A tryptophan offers its broad ring from a helix of the target, a Hedgehog/Intein (Hint) domain-containing protein from Alphaproteobacteria. Around it lie further nonpolar side chains and several charged residues. The binder is a 67-residue miniprotein with two helices joined by an acidic loop. All structures and effects on binding described here are computed, and none is measured.

Target sequence: MARAGGRSNACEAGLAPGTTVLTLDGAIPVEFLNPGDRVITRRGVRTLKTIMRHNLPEGTPRVVVSADALGGKPATDIILMPGQRVLVRDWRAQALWGKDIAAPQAARLVDGEFIRTETKGRQIMLSLYFGAPEILYADGLELASADKPKVAAKA

Starting binder: QKKLEALKRFVRQIIAMLKLFLKARREALNNGGGDDDDDEDGVDFEKFSANLEETFKEMIEEFLKSL

A model of the two together, with the target as the first chain:
Amino acid sequence: MARAGGRSNACEAGLAPGTTVLTLDGAIPVEFLNPGDRVITRRGVRTLKTIMRHNLPEGTPRVVVSADALGGKPATDIILMPGQRVLVRDWRAQALWGKDIAAPQAARLVDGEFIRTETKGRQIMLSLYFGAPEILYADGLELASADKPKVAAKA
Amino acid sequence: QKKLEALKRFVRQIIAMLKLFLKARREALNNGGGDDDDDEDGVDFEKFSANLEETFKEMIEEFLKSL
Repeated sequence: MARAGGRSNACEAGLAPGTTVLTLDGAIPVEFLNPGDRVITRRGVRTLKTIMRHNLPEGTPRVVVSADALGGKPATDIILMPGQRVLVRDWRAQALWGKDIAAPQAARLVDGEFIRTETKGRQIMLSLYFGAPEILYADGLELASADKPKVAAKA
Repeated sequence: QKKLEALKRFVRQIIAMLKLFLKARREALNNGGGDDDDDEDGVDFEKFSANLEETFKEMIEEFLKSL
């Protein structure tokens, strides 16, 4: 199968309101972040450039990762898009990919026990873009940020 | 008690791993499509299958250390 090089999902990286993001000012719920905020990433402190809001209609699949499901993380249940890349460092990394650290899409982690697909209800997701892909910290998980800004969802 | 809850959670982790194994097996049998990608997305079912016993042993060892 030829690699398309792009993503088919309109929102591949995003966080639900209430999810906290680690910043220089502490852990701040994503809905209170603004462009210009100083966010802590694996590459250091990076300035948030764009926040994109996506309204997911009823029936849109997302992945719920239970608290502690990924080697002591996240601190509380977290909602991720199926295409959201998540750094994994527990037994899954070696078992599934033969690596010490893997960055699979959340959909690959769905196990029907701790990590499940949910389709019920509408869902707001907020995508963060820093001018380049970054790894940010959300409720203890290491998550890939948006690759490029996408057109903000209409209200 | 904390030790009983830890054991229950460990059993669920074993079940989760087995469900992931069966999912990977179904995907490999259907068309191999999930394992032909060069990036980091595809689950390597053949490697997962070949290392299944070692994965169990490592999970058990980590659990026993946590007691």

That tryptophan is the target's Trp91. The binder's first helix lies against it and against Asp111, Glu113 and Phe114. The loop reaches the target's Arg85 and Trp97, and the second helix covers Trp91, Ala95 and Leu96. Residues named here with numbers above 67 always belong to the target, the rest to the binder. Each mutant is compared with the parent sequence, meaning the best design so far.

The first mutant, p.Arg9Met/p.Arg12Ala/p.Gly34Gln, is predicted to be unfavorable for binding. In the first helix, Arg9 forms a salt bridge with the target's Asp68, and Arg12 forms one with Glu113. Their neutral replacements only rest against Phe114, while loop position 34 has no lasting contact either way. Losing both charge pairs is a plausible cause.

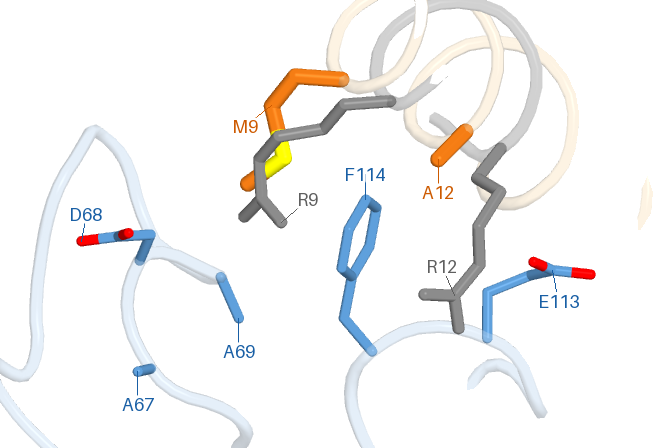
Edits p.Arg9Met/p.Arg12Ala near the target's Asp68, Glu113 and Phe114, with old side chains gray, new ones orange and target residues blue. Each close-up shows one of several predicted models, with close polar atoms joined by dashes; only those that persist from model to model count as bonds in the text.

With p.Ala16Ser/p.Met17Leu/p.Gly42Ala, predicted affinity improves. Ser16 keeps the neighbors of the alanine, reaches Trp91 and adds a hydrogen bond to Asp111, as a small hydroxyl can in tight quarters. Leu17 lies against Trp91 as methionine does, while Ala42 gives up a backbone hydrogen bond to Trp97. The serine may be what helps, though it is not tested alone. All three edits enter the parent sequence.

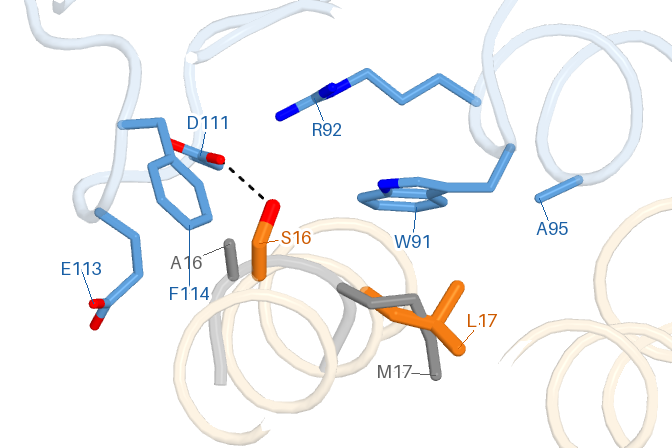
Edits p.Ala16Ser/p.Met17Leu beside the target's Trp91, Asp111, Glu113 and Phe114.

Carrying p.Leu17Ser/p.Lys19Arg/p.Lys23Ile/p.Asp41Phe, the binder is expected to fall far behind the parent sequence. It finds no reliable placement, so only the old contacts can guide us. Serine offers Trp91 less nonpolar surface, isoleucine cannot copy the hydrogen bonds from Lys23 to the backbone of Ala107 and Val110, and phenylalanine cannot replace the salt bridge from Asp41 to Arg85. Arg19 at least preserves the charge facing Glu113.

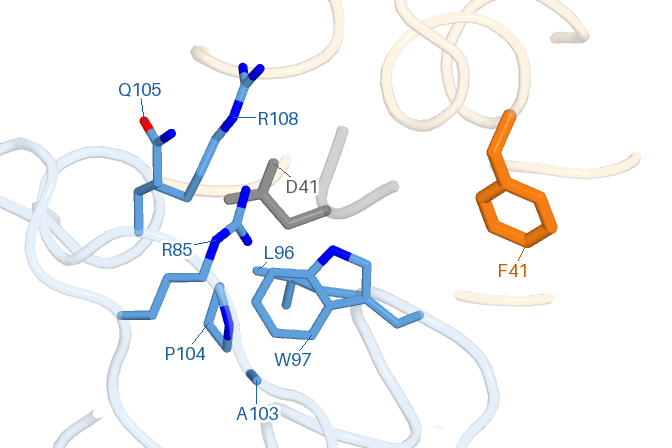
Edit p.Asp41Phe, laid onto the earlier pose, near the target's Arg85, Trp97 and Pro104.

In modelled binding, the p.Lys19Glu/p.Leu20Ile/p.Lys47Arg/p.Phe48Glu mutant is severely impaired, and its position on the target is uncertain. Lys19 pairs with Glu113 in the parent, so glutamate here would set acid against acid. Glu48 would put a charge where phenylalanine covers Leu96. These look harsher than reshaping Leu20 beside Trp91 or exchanging basic residues at 47, which only grazes Trp97.

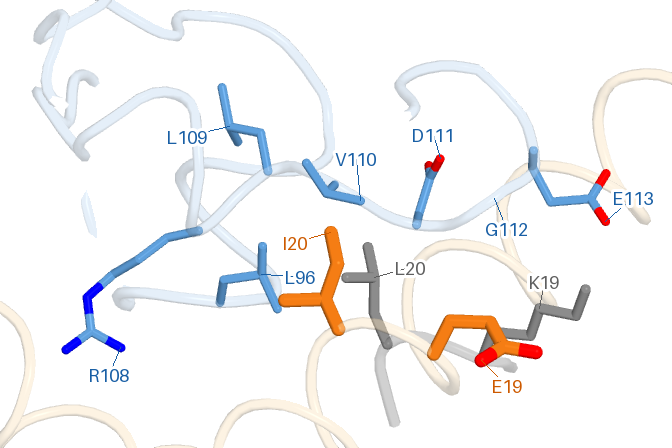
Edits p.Leu20Ile/p.Lys19Glu near the target's Leu96, Asp111 and Glu113.

The pair p.Gln13Asn/p.Lys47Met has a favorable computed effect. The shorter amide at 13 leaves Phe114 to touch Trp91 and hydrogen-bond with it. In the second helix, Met47 settles against Leu96, Trp97 and Gly98, a nonpolar patch that probably suits it better than lysine. Meanwhile, Arg12 switches its salt bridge from Glu113 to Asp68. Both edits are kept.

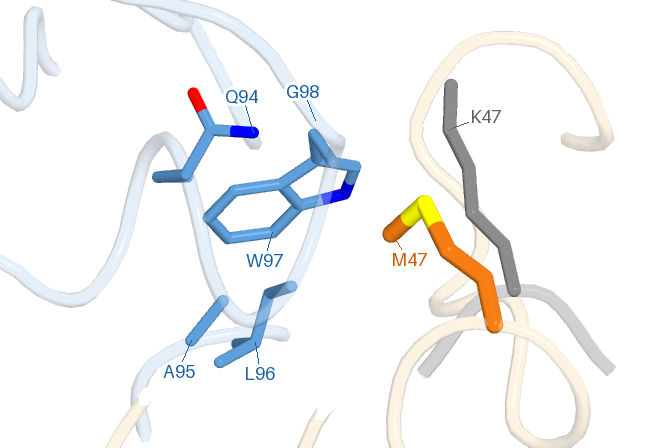
Edit p.Lys47Met beside the target's Leu96, Trp97 and Gly98.

For p.Asn13Val/p.Lys23Tyr, the prediction is weaker affinity. Val13 touches Trp91 and Phe114 but has no polar group to hydrogen-bond with the tryptophan. Tyr23 merely brushes Val110 and Asp111, whereas the flexible lysine donates hydrogen bonds to the backbone of Ala107 and Val110. Either loss could account for the decline.

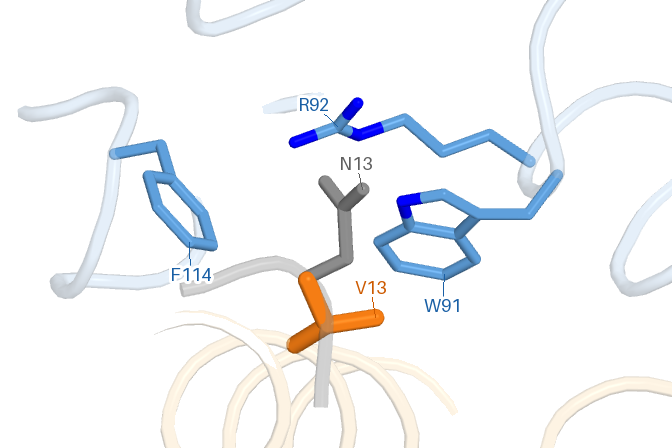
Edit p.Asn13Val beside the target's Trp91 and Phe114.

When p.Gly34Glu/p.Met47Phe/p.Glu53Arg/p.Ser66Ala is included, the binder is predicted to outbind the parent sequence. Only position 47 steadily touches the target, and its new ring covers the same Leu96, Trp97 and Gly98, perhaps more snugly. Nearby, the binder's Asn51 gains hydrogen bonds to the backbone of Gln94 and Ala95, although Arg9 and Arg12 lose their salt bridges to Asp68. Indirect help from the other three edits remains possible, and all four are carried forward.

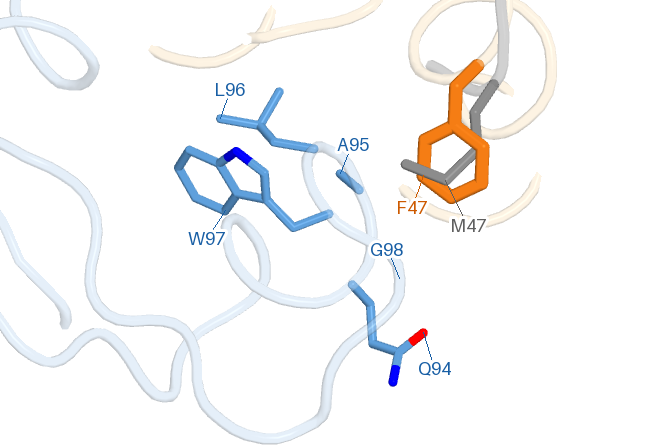
Edit p.Met47Phe beside the target's Leu96, Trp97 and Gly98.

As for p.Leu17Glu/p.Lys23Leu/p.Val43Ser/p.Thr55Met, predicted binding is greatly impaired, with no dependable pose. Glu17 would press a charge against Trp91, and Leu23 cannot make the lysine's hydrogen bonds. Ser43 offers Trp97 less nonpolar surface than valine, while Met55 may crowd the space that threonine fills beside Trp91 and Ala95.

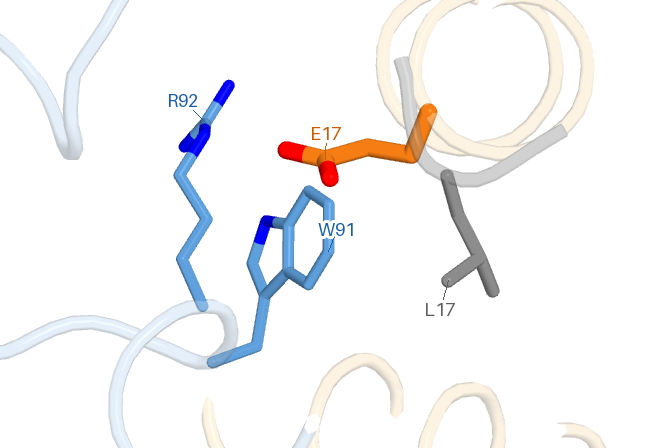
Edit p.Leu17Glu, laid onto the earlier pose, near the target's Trp91 and Arg92.

The set p.Leu17Tyr/p.Leu20His/p.Asp41Ile/p.Val43Trp is computed to be highly unfavorable. The binder shifts, with Tyr17 reaching Ala95 as well as Trp91, and His20 leaving Trp91 for Leu96 and Leu109. Ile41 loses the whole network of the aspartate, including salt bridges to Arg85 and Arg108, and Trp43 hardly reaches the target. Lys23 also lets go of the target's backbone. The new contacts apparently cannot repay these losses.

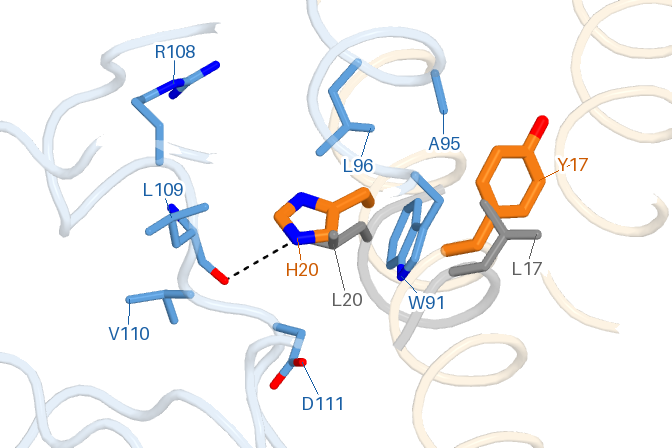
Edits p.Leu20His/p.Leu17Tyr near the target's Trp91, Ala95, Leu96 and Leu109.

Introducing p.Phe48Met/p.Met59Phe lowers the expected affinity. Both edits are in the second helix and both remain nonpolar. Met48 keeps Leu96 but loses Ala95, while Phe59 still meets Trp91. The binder's Asn13, however, loses its hold on that tryptophan. Shape therefore seems to matter here along with hydrophobicity.

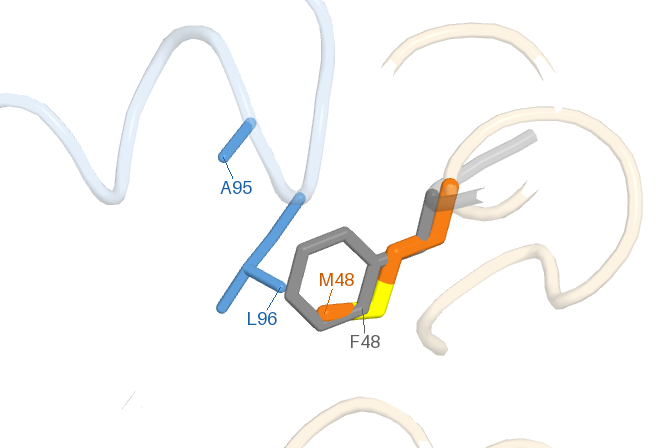
Edit p.Phe48Met beside the target's Ala95 and Leu96.

With p.Leu17Ala/p.Lys23Gln/p.Asp41Glu in place, the binder is expected to underperform the parent sequence. Each edit preserves part of the old role. Ala17 still touches Trp91, Gln23 bonds to the backbone of Val110 but not Ala107, and Glu41 pairs with Arg85 but not Arg108. The binder's Leu20 also slips off Trp91, so several small losses may be adding up.

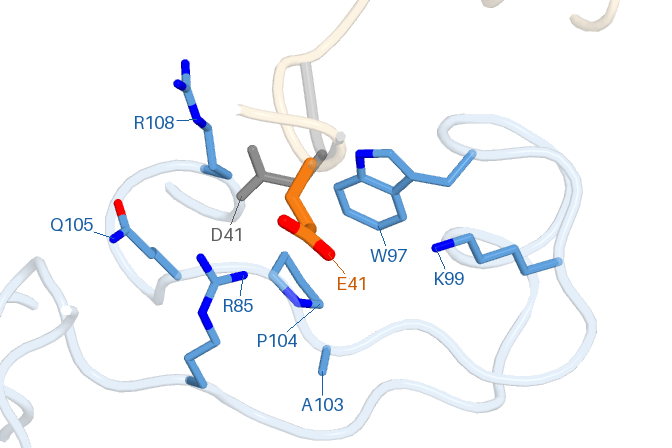
Edit p.Asp41Glu near the target's Arg85, Trp97, Pro104 and Arg108.

In predicted binding, the p.Leu20Gln/p.Glu40Asn/p.Val43Tyr/p.Phe48Tyr mutant is much poorer, and no trustworthy pose emerges. Gln20 would place a polar amide where leucine meets Trp91. The tyrosines add bulk beside Trp97 and a hydroxyl near Ala95 and Leu96, while Asn40 removes a loop charge that makes little contact. Disturbing several nonpolar contacts at once is a likely explanation.

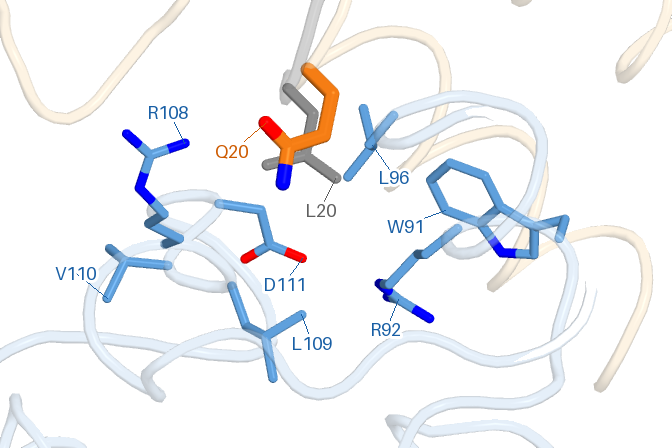
Edit p.Leu20Gln near the target's Trp91, Leu96 and Asp111.

The combination p.Asn13Leu/p.Ile15Glu/p.Asp41Glu/p.Phe48Leu has a strongly unfavorable modelled effect. Glu15 brings a negative charge close to the target's Glu113, where isoleucine makes an uncharged contact. Leu13 gives up the hydrogen bond to Trp91, and Leu48 loses Ala95. This time Glu41 pairs with Lys99 instead of Arg85 and Arg108, suggesting that charge alone does not reproduce the aspartate's fit.

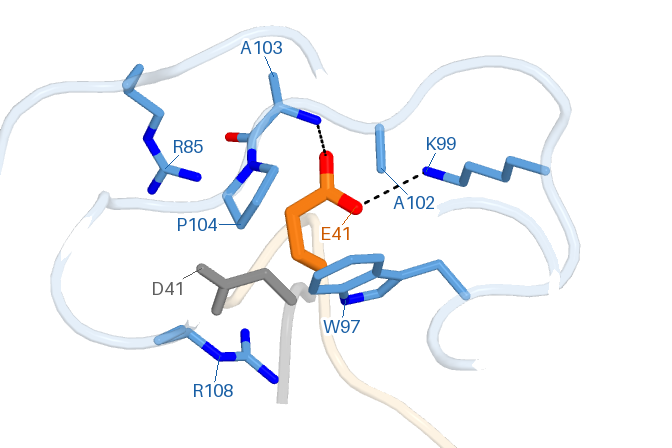
Edit p.Asp41Glu near the target's Arg85, Trp97, Lys99 and Arg108.

With p.Arg12Lys/p.Lys23Arg/p.Asp39Arg/p.Asn51Pro, computed affinity drops sharply and the pose moves. Lys12 and Arg23 still find hydrogen bonds to the target's backbone. Arg39, though, reverses a loop charge that pairs with Arg108, and it loses steady contact. Pro51 gives up the asparagine's bonds to Gln94 and Ala95 and may distort the second helix, since proline lacks a backbone amide hydrogen.

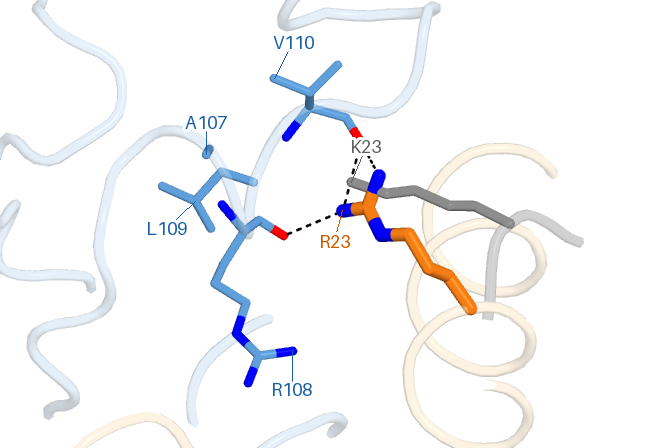
Edit p.Lys23Arg beside the target's Ala107, Arg108 and Val110.

A binder bearing p.Arg12Trp/p.Leu20Asn/p.Asp39Asn is predicted to trail the parent sequence by a wide margin, with no convincing placement. Trp12 puts a bulky ring where arginine lies against Asp68 and Phe114. Asn20 replaces the leucine on Trp91 with a short polar group, and Asn39 removes a charge that pairs with Arg108. Their separate shares cannot be told apart.

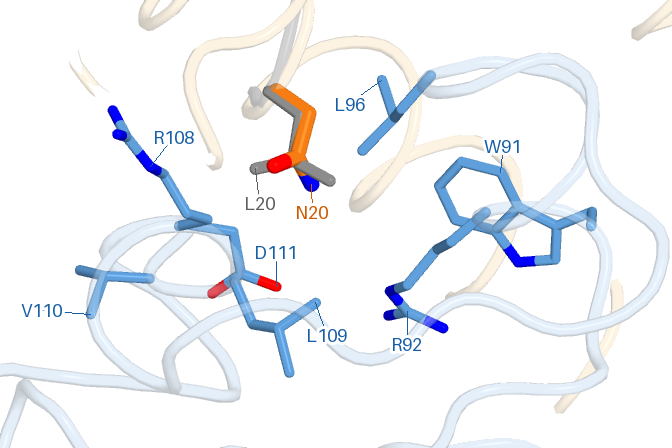
Edit p.Leu20Asn, laid onto the earlier pose, near the target's Trp91 and Asp111.

For p.Lys19Arg/p.Asp35His/p.Asp41Met/p.Met59Arg, modelled binding is heavily impaired and the binder changes position. Arg19 keeps the salt bridge to Glu113, and position 35 has no lasting contact before or after. Met41 only skims Arg108, abandoning the aspartate's network. Arg59 still meets Trp91, but Asn13 loses its hydrogen bond there. The missing loop anchor is a likely contributor.

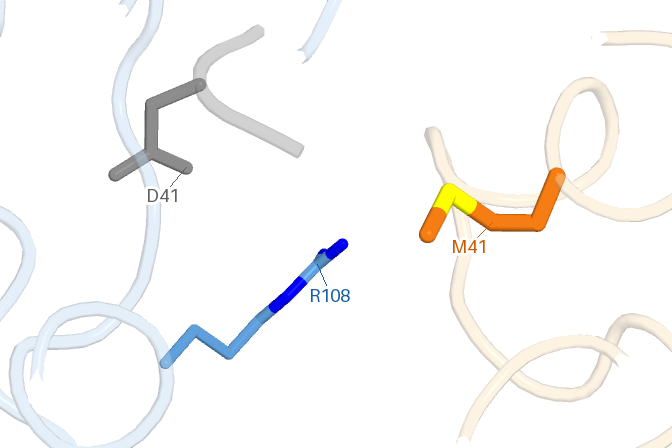
Edit p.Asp41Met near the target's Arg108, with the old binder laid onto the new pose.

The best design overall is the seventh mutant. It is predicted to bind far better than the starting binder, with a confidently modelled interface, and it carries p.Gln13Asn/p.Ala16Ser/p.Met17Leu/p.Gly34Glu/p.Gly42Ala/p.Lys47Phe/p.Glu53Arg/p.Ser66Ala.

Final binder: QKKLEALKRFVRNIISLLKLFLKARREALNNGGEDDDDDEDAVDFEFFSANLRETFKEMIEEFLKAL

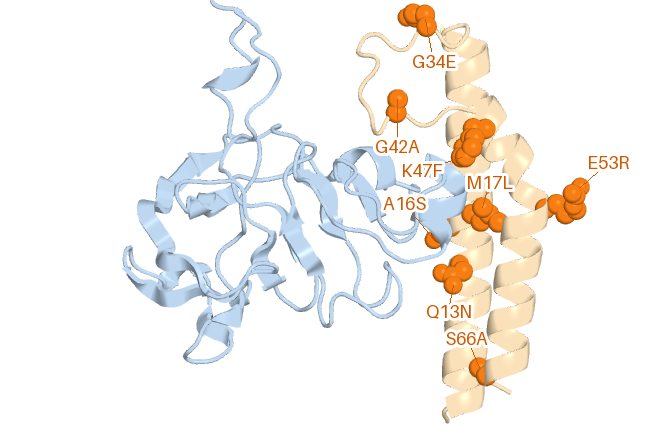
The whole final complex, with the target pale blue, the binder pale orange and side chains that differ from the start as orange spheres.

Because every mutant combines edits, the preferences at single positions are inferences. The predictions favor surrounding the target's Trp91 with the binder's Leu17, Leu20, Thr55 and Met59, together with small polar residues: Asn13 to bond with the tryptophan and Ser16 to bond with Asp111. They also favor nonpolar cover over the target's Ala95, Leu96 and Trp97, supplied by Val43, Phe47 and Phe48, with Asn51 bonding to the adjacent backbone.

Around this core, the favored binder has a positive charge at 19 facing Glu113, a lysine at 23 reaching the backbone of Ala107 and Val110, and an acidic loop. There, Asp37, Asp39 and Asp41 all pair with the target's Arg108, and Asp41 also holds Arg85. The predictions argue against acids beside Glu113, neutral or positive replacements for Asp39 and Asp41, polar substitutes for Leu17 and Leu20, and proline at 51. Even conservative changes at 23, 41 and 48 appear only in mutants predicted to bind less well.